Substitutions in an antibody Fv modelled against a Pseudoxanthomonas response regulator

The target is a DNA-binding response regulator of the NtrC family from Pseudoxanthomonas, and the sequence used here may represent a single domain. The site spans the N-terminal segment, the edge of a sheet, and neighbouring helices and loops. All structures are computed, and whether a change raises or lowers binding is a prediction that no measurement has confirmed.

Target sequence: MEKVRRVLFVEDEPDIAEVVADALSSEGFEVCVAANGRDALELLHTGIPFDSVITDVSMPDGVSGIDVAHEAARLNPAAKIIVASGHQLGHLPQLPERFEFIPKPYRLMGLLNAIS

Starting Fv: VH: QVQLVQSGAEVKKPGASVKVSCKASGYTFTRYAMHWVRQAPGQGLEWMGTIGPGPGQINYAQKFQGRVSMTRDTSTSTVYMELSSLRYEDTAVYYCARLSYVKGVVVRRNPSLILDYWGQGTLVTVSS VL: QSVLTQPASVSGSPGQSITISCTGTSSNIGRYDGVSWYQQHPGKAPKLMIYEVSKRPSGVSSRFSGSKSGNTASLTISGLQAEDEADYYCFSPDRNDIFVFGGGTKLTVL

Predicted starting complex, target first:
């Protein structure tokens, strides 16, 4: 990897957020963590270009991870979008093909491979 | 060695438009957003808006909605700010400034955002 | 109109310490640890002096320090020197507006 890549990681569970953010940072990513969809949207709207966005579907403040994913894709069509859910893909709203779905629970290496 | 070089001073009449350019060098243009800030004579700094590298990454201060347009040209590493329907009170120095953030920090709140490099400023004078 | 409140002017003698306050709300200073401070000499563009409340960029003197308590941020300049005479602006992210500046403080040395 020749350039530092920026990741927006949206996770409402603090212990999970810390572990995953540490792993991403150890792999050389610049990581921004948002605890909910509203904070994620605020970060996206500051103009910071994210190369990847990883979001949980269900979040506490009424803004879904699907909403965050769509806004991220609108702002940066080249961004890699990863959606994590405990539900099977068939139980989610229809997702664009460019979004990558990862079932929860996911292994850390599986996540790292998906954003590489 | 980061540089933001702005276009030269302009004199305009009320009702006209002005387009100010900001050419960036010394960094990867597509990795940073650009902000526009103005300063009327003897007054403080006033944020006008931001333009990021993504096609939808444009946000204008509410005061300027409908009169300001920001564009960018990646091939020349240049950002533009156009202000229309000029008034006497639009007389000001207009600055571009690069938005950056502190990298490598796990943030419990929004990341620390800074305006780390500024252009030299462009004086726009609105007079009859 | 959301403007962070700064005193219009402060003054001090060479060698003294002075503090410039920046008071906002729970939507900006009180919400984020992202306050920055900018120095502007006449005719010049602003220069970043402090970020993340208290951090200094490379090349900025350790005489400049920052802090925050509640909705109020502070810039302290110790060992005041003639070249510190300038306008100083605080800047913060805002939940309702994207960013807000303070109204500015003119620092006069002697």
């Amino acid at each position: 990897m020749e350039k530092v890549r920026r990741v927006l990681f949206v996770e409402d569970e603090p212990d999970i957020a810390e572990v995953v953010a540490d792993a991403l940072s150890s792999e050389g990513f610049e990581v921004c963590v948002a605890a909910n969809g509203r904070d994620a949207l605020e970060l996206l709207h500051t103009g910071i270009p994210f190369d990847s966005v990883i979001t949980d579907v269900s979040m506490p403040d009424g803004v879904s991870g699907i909403d965050v994913a769509h806004e991220a894709a609108r702002l940066n069509p080249a961004a890699k979008i990863i959606v994590a859910s405990g539900h099977q893909l068939g139980h989610l709203p229809q997702l664009p093909e460019r979004f990558e779905f990862i079932p929860k629970p996911y292994r850390l290496m599986g996540l790292l491979n998906a954003i590489s | 060695q980061v540089q933001l070089v702005q276009s030269g001073a302009e004199v305009k009449k009320p009702g006209a438009s002005v387009k100010v350019s900001c050419k960036a060098s010394g960094y990867t243009f597509t990795r940073y957003a650009m902000h526009w800030v103005r300063q009327a004579p003897g007054q403080g700094l006033e944020w006008m808006g931001t333009i990021g590298p993504g096609p939808g990454q444009i946000n204008y201060a509410q005061k300027f909605q409908g009169r300001v347009s920001m564009t960018r040209d990646t091939s020349t590493s240049t950002v533009y700010m156009e202000l229309s329907s000029l008034r006497y009170e639009d007389t000001a120095v207009y600055y571009c400034a690069r938005l950056s953030y502190v990298k490598g920090v796990v943030v419990r709140r929004n990341p620390s955002l800074i305006l780390d490099y500024w252009g030299q400023g462009t004086l726009v004078t609105v007079s009859s | 109109q959301s403007v962070l409140t700064q005193p219009a002017s402060v003054s001090g003698s060479p060698g003294q310490s002075i503090t410039i306050s920046c008071t906002g709300t729970s939507s900006n200073i009180g919400r984020y640890d992202g306050v920055s401070w900018y120095q502007q000499h006449p005719g010049k563009a602003p220069k970043l002096m402090i970020y993340e409340v208290s951090k200094r960029p490379s090349g900025v003197s350790s005489r400049f320090s920052g802090s925050k308590s509640g909705n109020t941020a502070s810039l302290t300049i110790s060992g005041l020197q003639a070249e510190d005479e300038a306008d100083y602006y605080c800047f913060s992210p805002d939940r309702n507006d994207i960013f807000v500046f303070g109204g500015g403080t003119k620092l006069t040395v002697l």

Numbering runs sequentially along each chain rather than following an antibody scheme. Binder residues are labelled heavy or light. In the starting model, CDR-H1 lies against target Val4, Arg6 and Gly47, and CDR-H2 follows target His45 to Pro49 and reaches Leu75. CDR-H3 covers target Cys32, Leu43 and Ile48, while light Arg31 and Arg95 form salt bridges with target Asp39 and Glu42. Each candidate is built from and compared with the incumbent, the best design so far.

(1) With heavy p.Arg31Leu in CDR-H1 and p.Gly54Tyr in CDR-H2, predicted binding is essentially unchanged. Heavy Arg31 hydrogen-bonds to target Val4 and Arg6 and pairs with Asp51, but also brings its positive charge near Arg6. Leucine replaces all this with packing on target Val4. Heavy Tyr54, where glycine only grazes target Leu75, rests on Pro49 and Asn76 and hydrogen-bonds to Asp51. The contacts gained may offset those lost. The starting design remains the incumbent.

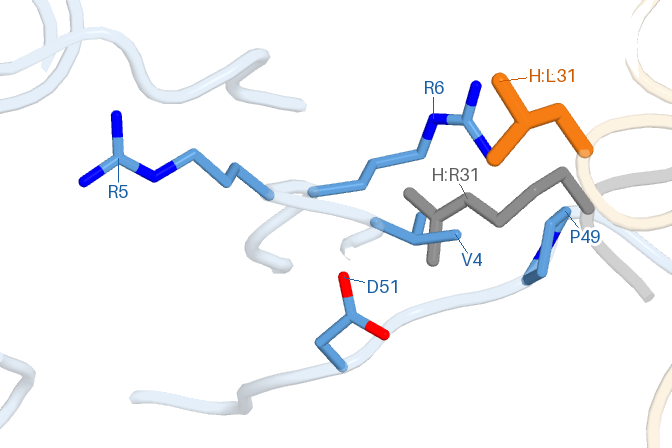
Heavy p.Arg31Leu near target Val4, Arg6 and Asp51, with the old side chain in gray, the new one in orange and target residues in blue. The close-ups each come from a single predicted structure, whose polar contacts are dashed; the text goes by what most predictions agree on, which may be fewer bonds.

(2) Heavy p.Gln57Asn in CDR-H2 and p.Asn110Gly in CDR-H3 also leave predicted binding about the same. The shorter amide at heavy 57 still lies against target Gly47 and Leu75 but no longer hydrogen-bonds to the backbone of Gly47 and Ile48. Either residue at heavy 110 has only marginal contact with target Asp39. The glutamine's hydrogen bonds thus appear dispensable here. Neither substitution is kept.

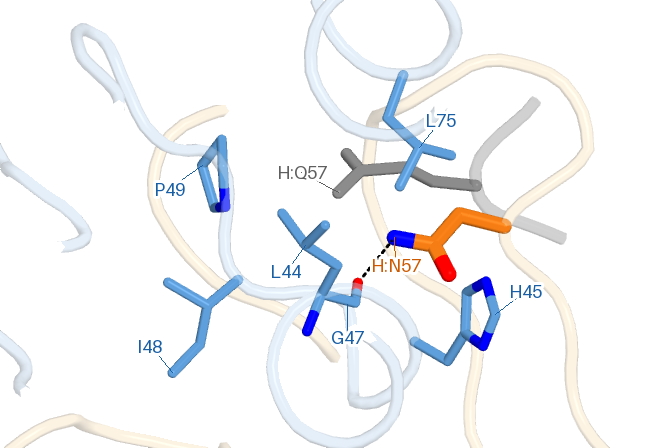
Heavy p.Gln57Asn beside target Gly47, Ile48 and Leu75.

(3) Combining heavy p.Gly52Asp and p.Gly54Arg, both in CDR-H2, gives a large predicted loss. The glycines lie just within reach of target Gly47 and Leu75, respectively, and the candidate cannot be placed reliably on the target. Charged side chains may crowd this close approach or distort the loop. The incumbent stands.

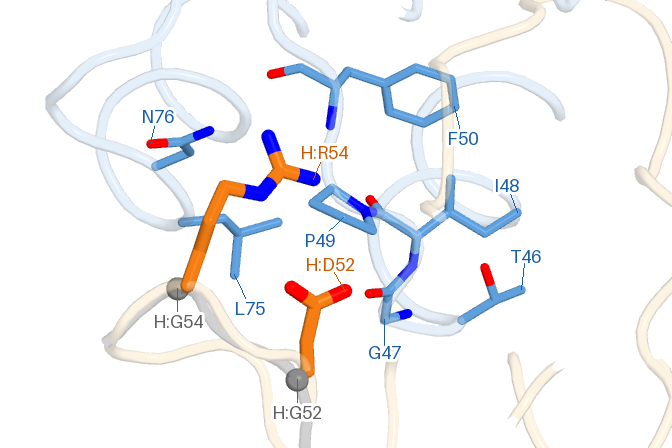
Heavy p.Gly52Asp and p.Gly54Arg overlaid on the incumbent's pose, near target Gly47, Pro49 and Leu75.

(4) The candidate carrying heavy p.Tyr32His in CDR-H1 and p.Gly54Arg is expected to be a much weaker binder. Heavy Tyr32 only brushes target Arg6 and Pro49, and the new complex is too uncertain to interpret. Arginine at heavy 54 is shared with candidate 3, which makes it a suspect, although it is never tested alone. Because tyrosine fits there in candidate 1, charge or shape is a likelier problem than size. Both substitutions are dropped.

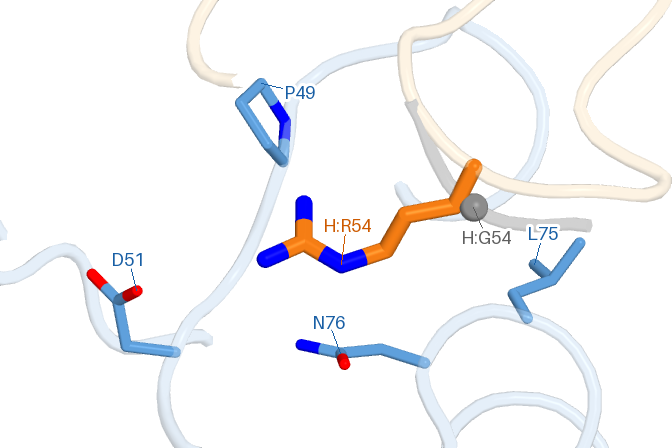
Heavy p.Gly54Arg with target Pro49, Asp51, Leu75 and Asn76.

(5) Heavy p.Gly56Trp in CDR-H2, heavy p.Asn110Phe in CDR-H3 and light p.Arg31His in CDR-L1 are together expected to hurt binding. The original heavy residues make little contact, with Gly56 near target Arg74 and Leu75 and Asn110 near Asp39. No dependable pose emerges. Histidine is mostly neutral and would be a poor replacement in the salt bridges from light Arg31 to target Asp39 and Glu42, but either bulky ring could also be responsible. The incumbent is retained.

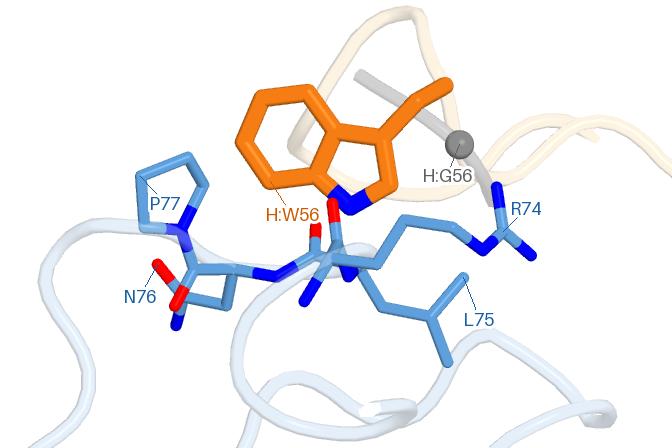
Heavy p.Gly56Trp superposed on the incumbent's pose, beside target Arg74, Leu75 and Pro77.

(6) For heavy p.Thr30Pro with p.Ala33Gly, both in CDR-H1, predicted binding is sharply reduced. Heavy Thr30 is at the margin of target Pro49, whereas heavy Ala33 sits against Gly47. The model settles on no clear binding mode. Removing the alanine methyl may loosen that fit, and proline may strain the loop. The pair is discarded.

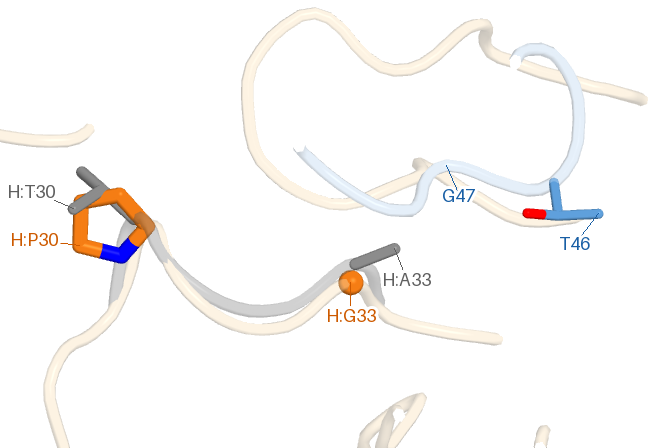
Heavy p.Ala33Gly and p.Thr30Pro placed on the incumbent's pose, with target Thr46 and Gly47.

(7) Heavy p.Gly56Phe in CDR-H2 and p.Val106Pro in CDR-H3 produce a predicted gain. The phenyl ring packs against target Arg74 and Leu75, which glycine scarcely reaches. An aromatic face suits both the long arginine side chain and the nonpolar leucine. Heavy Pro106 gives up the valine's contact with target Ala21 and only skims Glu18. The ring is the more visible explanation, although proline may help by stiffening its loop. This candidate becomes the incumbent.

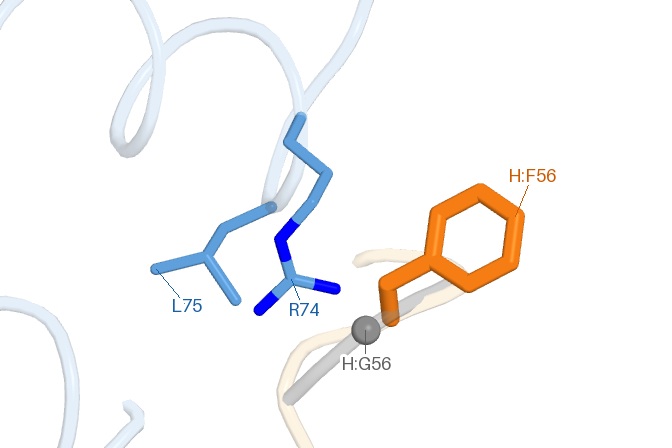
Heavy p.Gly56Phe next to target Arg74 and Leu75.

(8) Predicted binding is improved by heavy p.Arg31Asp, p.Gln57Asn and p.Tyr101Phe, one in each heavy CDR. In the incumbent, heavy Arg31 lies near the like charges of target Lys3 and Arg6. Aspartate forms a salt bridge with Lys3 and preserves the hydrogen bonds involving the backbone at target Val4 and with Arg6, although it now faces Asp51 with a like charge. Heavy Asn57 keeps the bond to the target Gly47 backbone but not to Ile48. Heavy Phe101 loses the tyrosine's hydrogen bonds to target Arg6 and Glu30 and still rests on Arg6 and Cys32. Better charge matching is a plausible cause, but the effects are not separated. All three substitutions are carried forward.

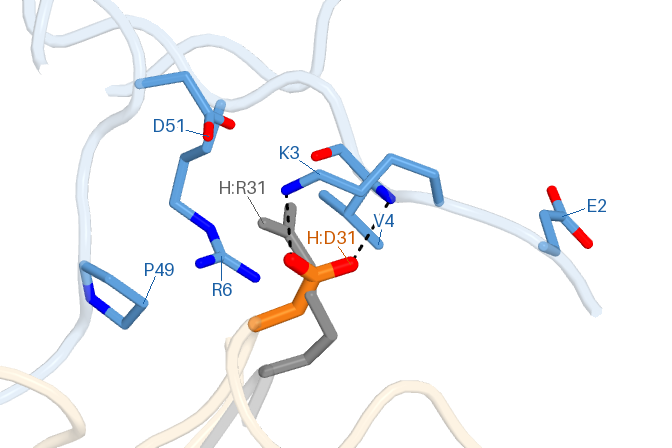
Heavy p.Arg31Asp among target Lys3, Val4, Arg6 and Asp51.

(9) Heavy p.Tyr32Arg in CDR-H1 with p.Leu113Ala in CDR-H3 is expected to hurt binding severely. In the incumbent, heavy Tyr32 contacts target Val4, and heavy Leu113 covers Leu43, Thr46 and Ile48. The candidate has no trustworthy pose. Alanine is probably too small for this largely nonpolar patch, and arginine adds positive charge near the basic residues at the target's N-terminus. Neither is adopted.

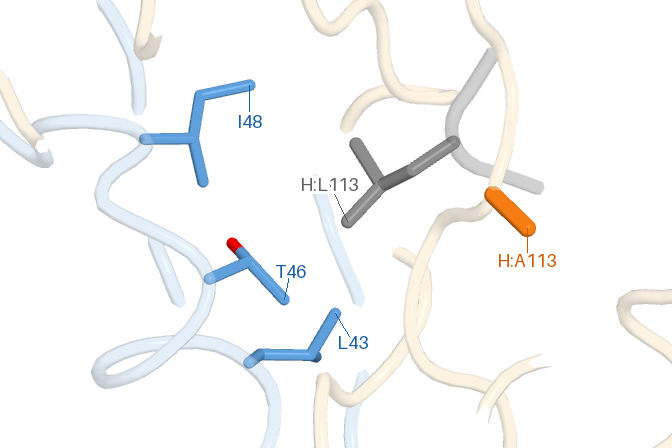
Heavy p.Leu113Ala overlaid on the incumbent's pose, facing target Leu43, Thr46 and Ile48.

(10) A predicted loss follows heavy p.Asp31Val in CDR-H1 together with p.Val107Asn and p.Pro111Tyr in CDR-H3. Heavy Val31 still packs on target Val4 but forfeits the hydrogen bond to its backbone and the salt bridge to Lys3. Heavy Asn107 abandons the valine's contact with target Ala21, and heavy Tyr111 meets the same Cys32 and Leu43 as proline. The result is consistent with useful roles for the acid at heavy 31 and the nonpolar residue at heavy 107, without proving either. The incumbent holds.

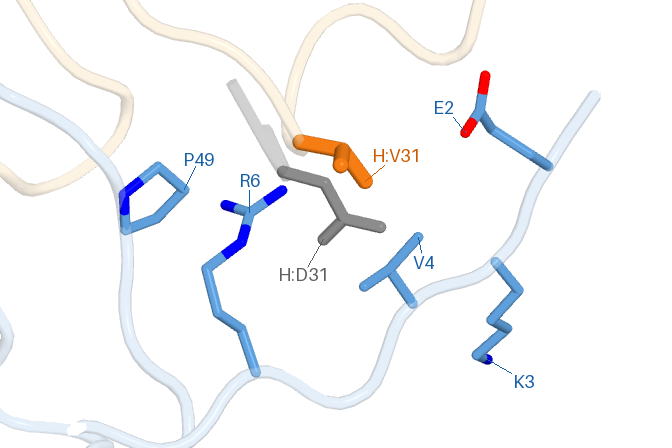
Heavy p.Asp31Val near target Lys3, Val4 and Arg6.

(11) With heavy p.Ala33Val in CDR-H1 and p.Phe56His in CDR-H2, the Fv is expected to be a weaker binder. Valine reaches target Ile48 as well as Gly47, but heavy His35 and Thr50 lose their hydrogen bonds to the target Thr46 backbone. The branched side chain may push this segment away. Heavy His56 still lies on target Arg74, though with a smaller, more polar ring. The candidate is set aside.

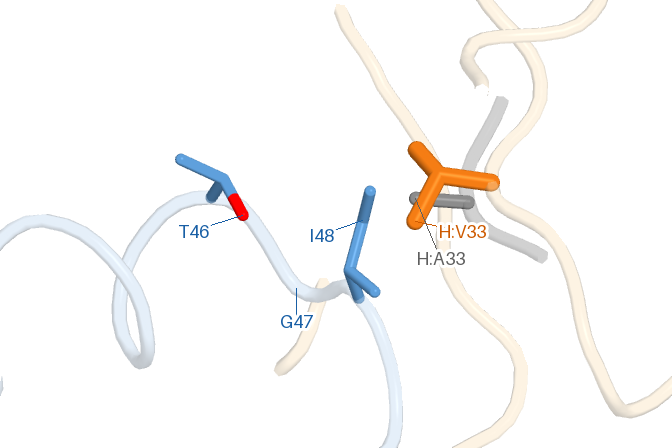
Heavy p.Ala33Val beside target Thr46, Gly47 and Ile48.

(12) Heavy p.Thr28Asn and p.Thr30Asp, both in CDR-H1, are jointly expected to help binding. Heavy Asn28 loses the threonine's hydrogen bond to the target Glu2 backbone and only grazes Met1 to Lys3. Heavy Asp30, like threonine, makes minimal contact with target Pro49. Elsewhere, light Arg31 is no longer close to the like charge of target Arg38, but the contacts do not clearly account for the predicted gain. The pair enters the incumbent.

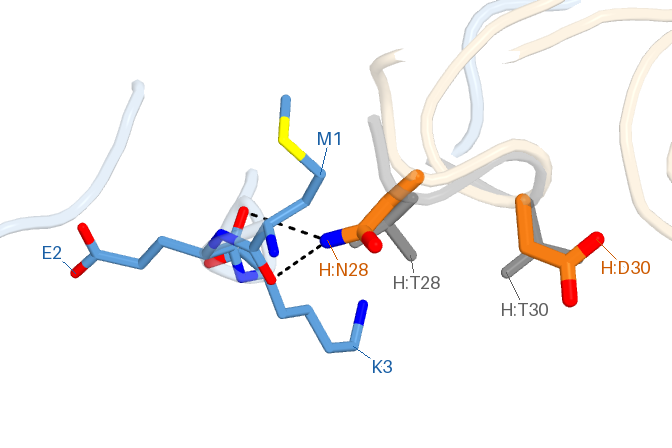
Heavy p.Thr28Asn and p.Thr30Asp with target Met1, Glu2 and Lys3.

(13) Restoring starting residues through heavy p.Asn28Thr and p.Asn57Gln reduces predicted binding. Heavy Thr28 regains its bond to the target Glu2 backbone. Heavy Gln57 matches asparagine, hydrogen-bonding to target Gly47 and packing on Gly47 and Leu75. These contacts leave the result unexplained, and show that an added hydrogen bond need not signal a better design. Both asparagines stay.

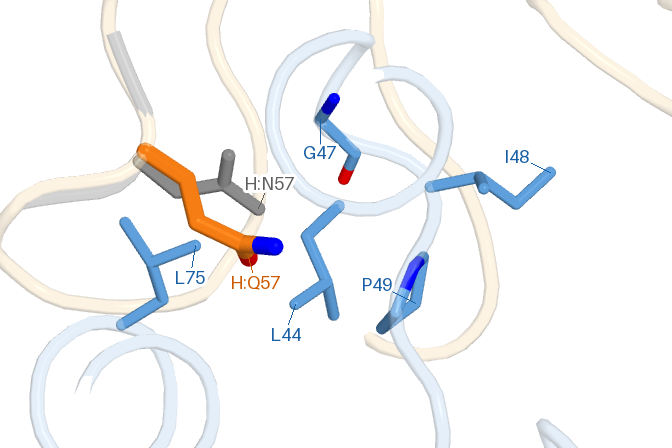
Heavy p.Asn57Gln near target Gly47, Ile48 and Leu75.

(14) Heavy p.Asn28Thr paired with p.Phe56Gly also gives a predicted loss. The bond from heavy Thr28 to target Glu2 returns, and heavy Gly56 offers target Arg74 a backbone hydrogen bond in place of ring packing. This agrees with candidates 7 and 11 in favoring phenylalanine at heavy 56. However, threonine at heavy 28 is shared with candidate 13 and may contribute to both results. The incumbent is unchanged.

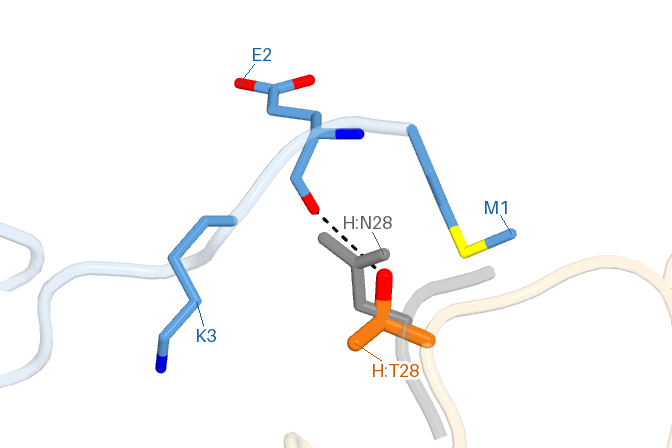
Heavy p.Asn28Thr beside target Met1, Glu2 and Lys3.

(15) Predicted binding is reduced by heavy p.Thr50Ser and p.Asn57Asp in CDR-H2. Heavy Thr50 packs on target Thr46 and hydrogen-bonds to its backbone, and serine retains neither contact. Heavy Asp57 stays against target Gly47 and Leu75 but loses the bond to the Gly47 backbone, probably because a carboxylate cannot donate to a carbonyl. Since candidate 2 tolerates losing that bond, the serine or the added charge may matter more. Neither substitution is kept.

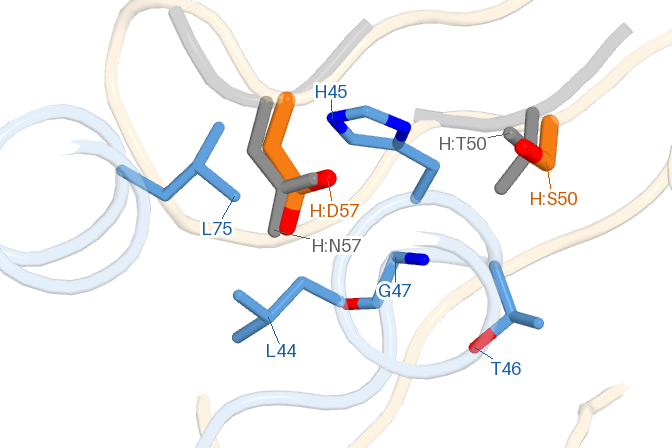
Heavy p.Asn57Asp and p.Thr50Ser near target Thr46, Gly47 and Leu75.

(16) Heavy p.Tyr27Pro and p.Asp30Gly in CDR-H1, with p.Leu99Met in CDR-H3, give a large predicted loss. Heavy Tyr27 and Asp30 are peripheral, near target Met1 and Pro49, whereas heavy Leu99 packs on Thr46 and Ile48. The complex cannot be modelled with confidence. Proline and glycine may reshape CDR-H1, or flexible methionine may fit less well than leucine. The incumbent remains.

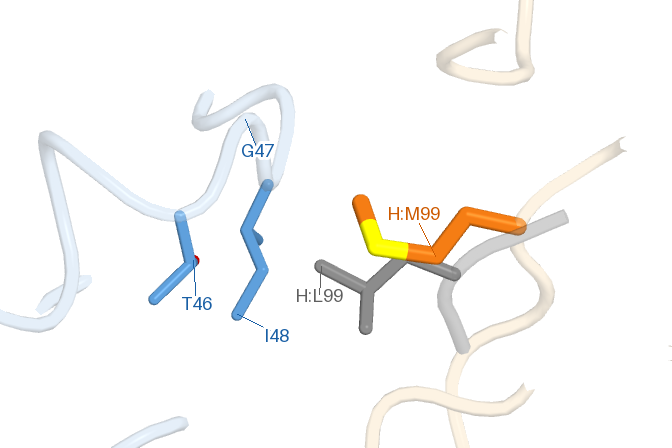
Heavy p.Leu99Met facing target Thr46, Gly47 and Ile48.

Candidate 12 is the best design overall. It has a confidently modelled interface and is expected to be a much stronger binder than the starting Fv. It carries heavy p.Thr28Asn, p.Thr30Asp, p.Arg31Asp, p.Gly56Phe, p.Gln57Asn, p.Tyr101Phe and p.Val106Pro, with the light chain unaltered.

Final Fv: VH: QVQLVQSGAEVKKPGASVKVSCKASGYNFDDYAMHWVRQAPGQGLEWMGTIGPGPFNINYAQKFQGRVSMTRDTSTSTVYMELSSLRYEDTAVYYCARLSFVKGVPVRRNPSLILDYWGQGTLVTVSS VL: QSVLTQPASVSGSPGQSITISCTGTSSNIGRYDGVSWYQQHPGKAPKLMIYEVSKRPSGVSSRFSGSKSGNTASLTISGLQAEDEADYYCFSPDRNDIFVFGGGTKLTVL

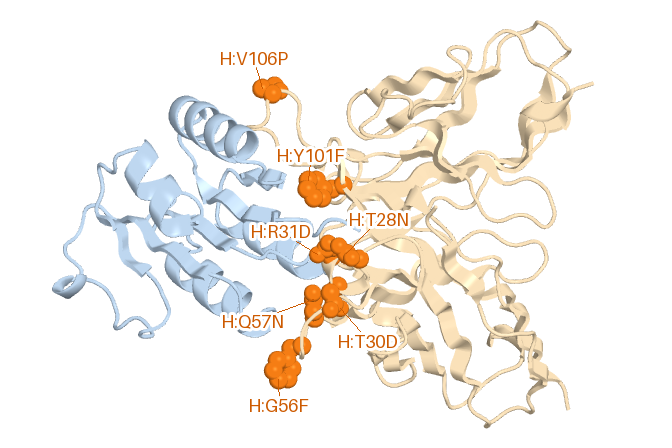
The whole final complex, with the target in pale blue, the binder in pale orange and the side chains that differ from the start as orange spheres.

The predictions favor a binder that fits closely around target Leu43 to Pro49, although every preference is inferred from grouped substitutions. Heavy Leu99 and Leu113 supply aliphatic packing on target Thr46 and Ile48, and a small alanine at heavy 33 sits against Gly47. Heavy His35, Thr50, Asn57 and Asn59 provide neutral polar groups for the exposed target backbone. Around this centre, the models favor an acid at heavy 31 for target Lys3, phenylalanine at heavy 56 for Arg74, and nonpolar residues at heavy 101 and 111 over Cys32 and at heavy 107 against Ala21. Light Arg31 supplies a positive charge for target Asp39. Heavy Asn28 and Asp30 are favored despite making little contact.

The predictions argue against charged residues at heavy 52, 54 and 57, enlarging or removing the side chain at heavy 33, and trimming heavy 50 or 113. Replacing heavy Tyr32 or introducing proline or glycine into CDR-H1 occurs only in candidates with large predicted losses, so these changes are also best avoided.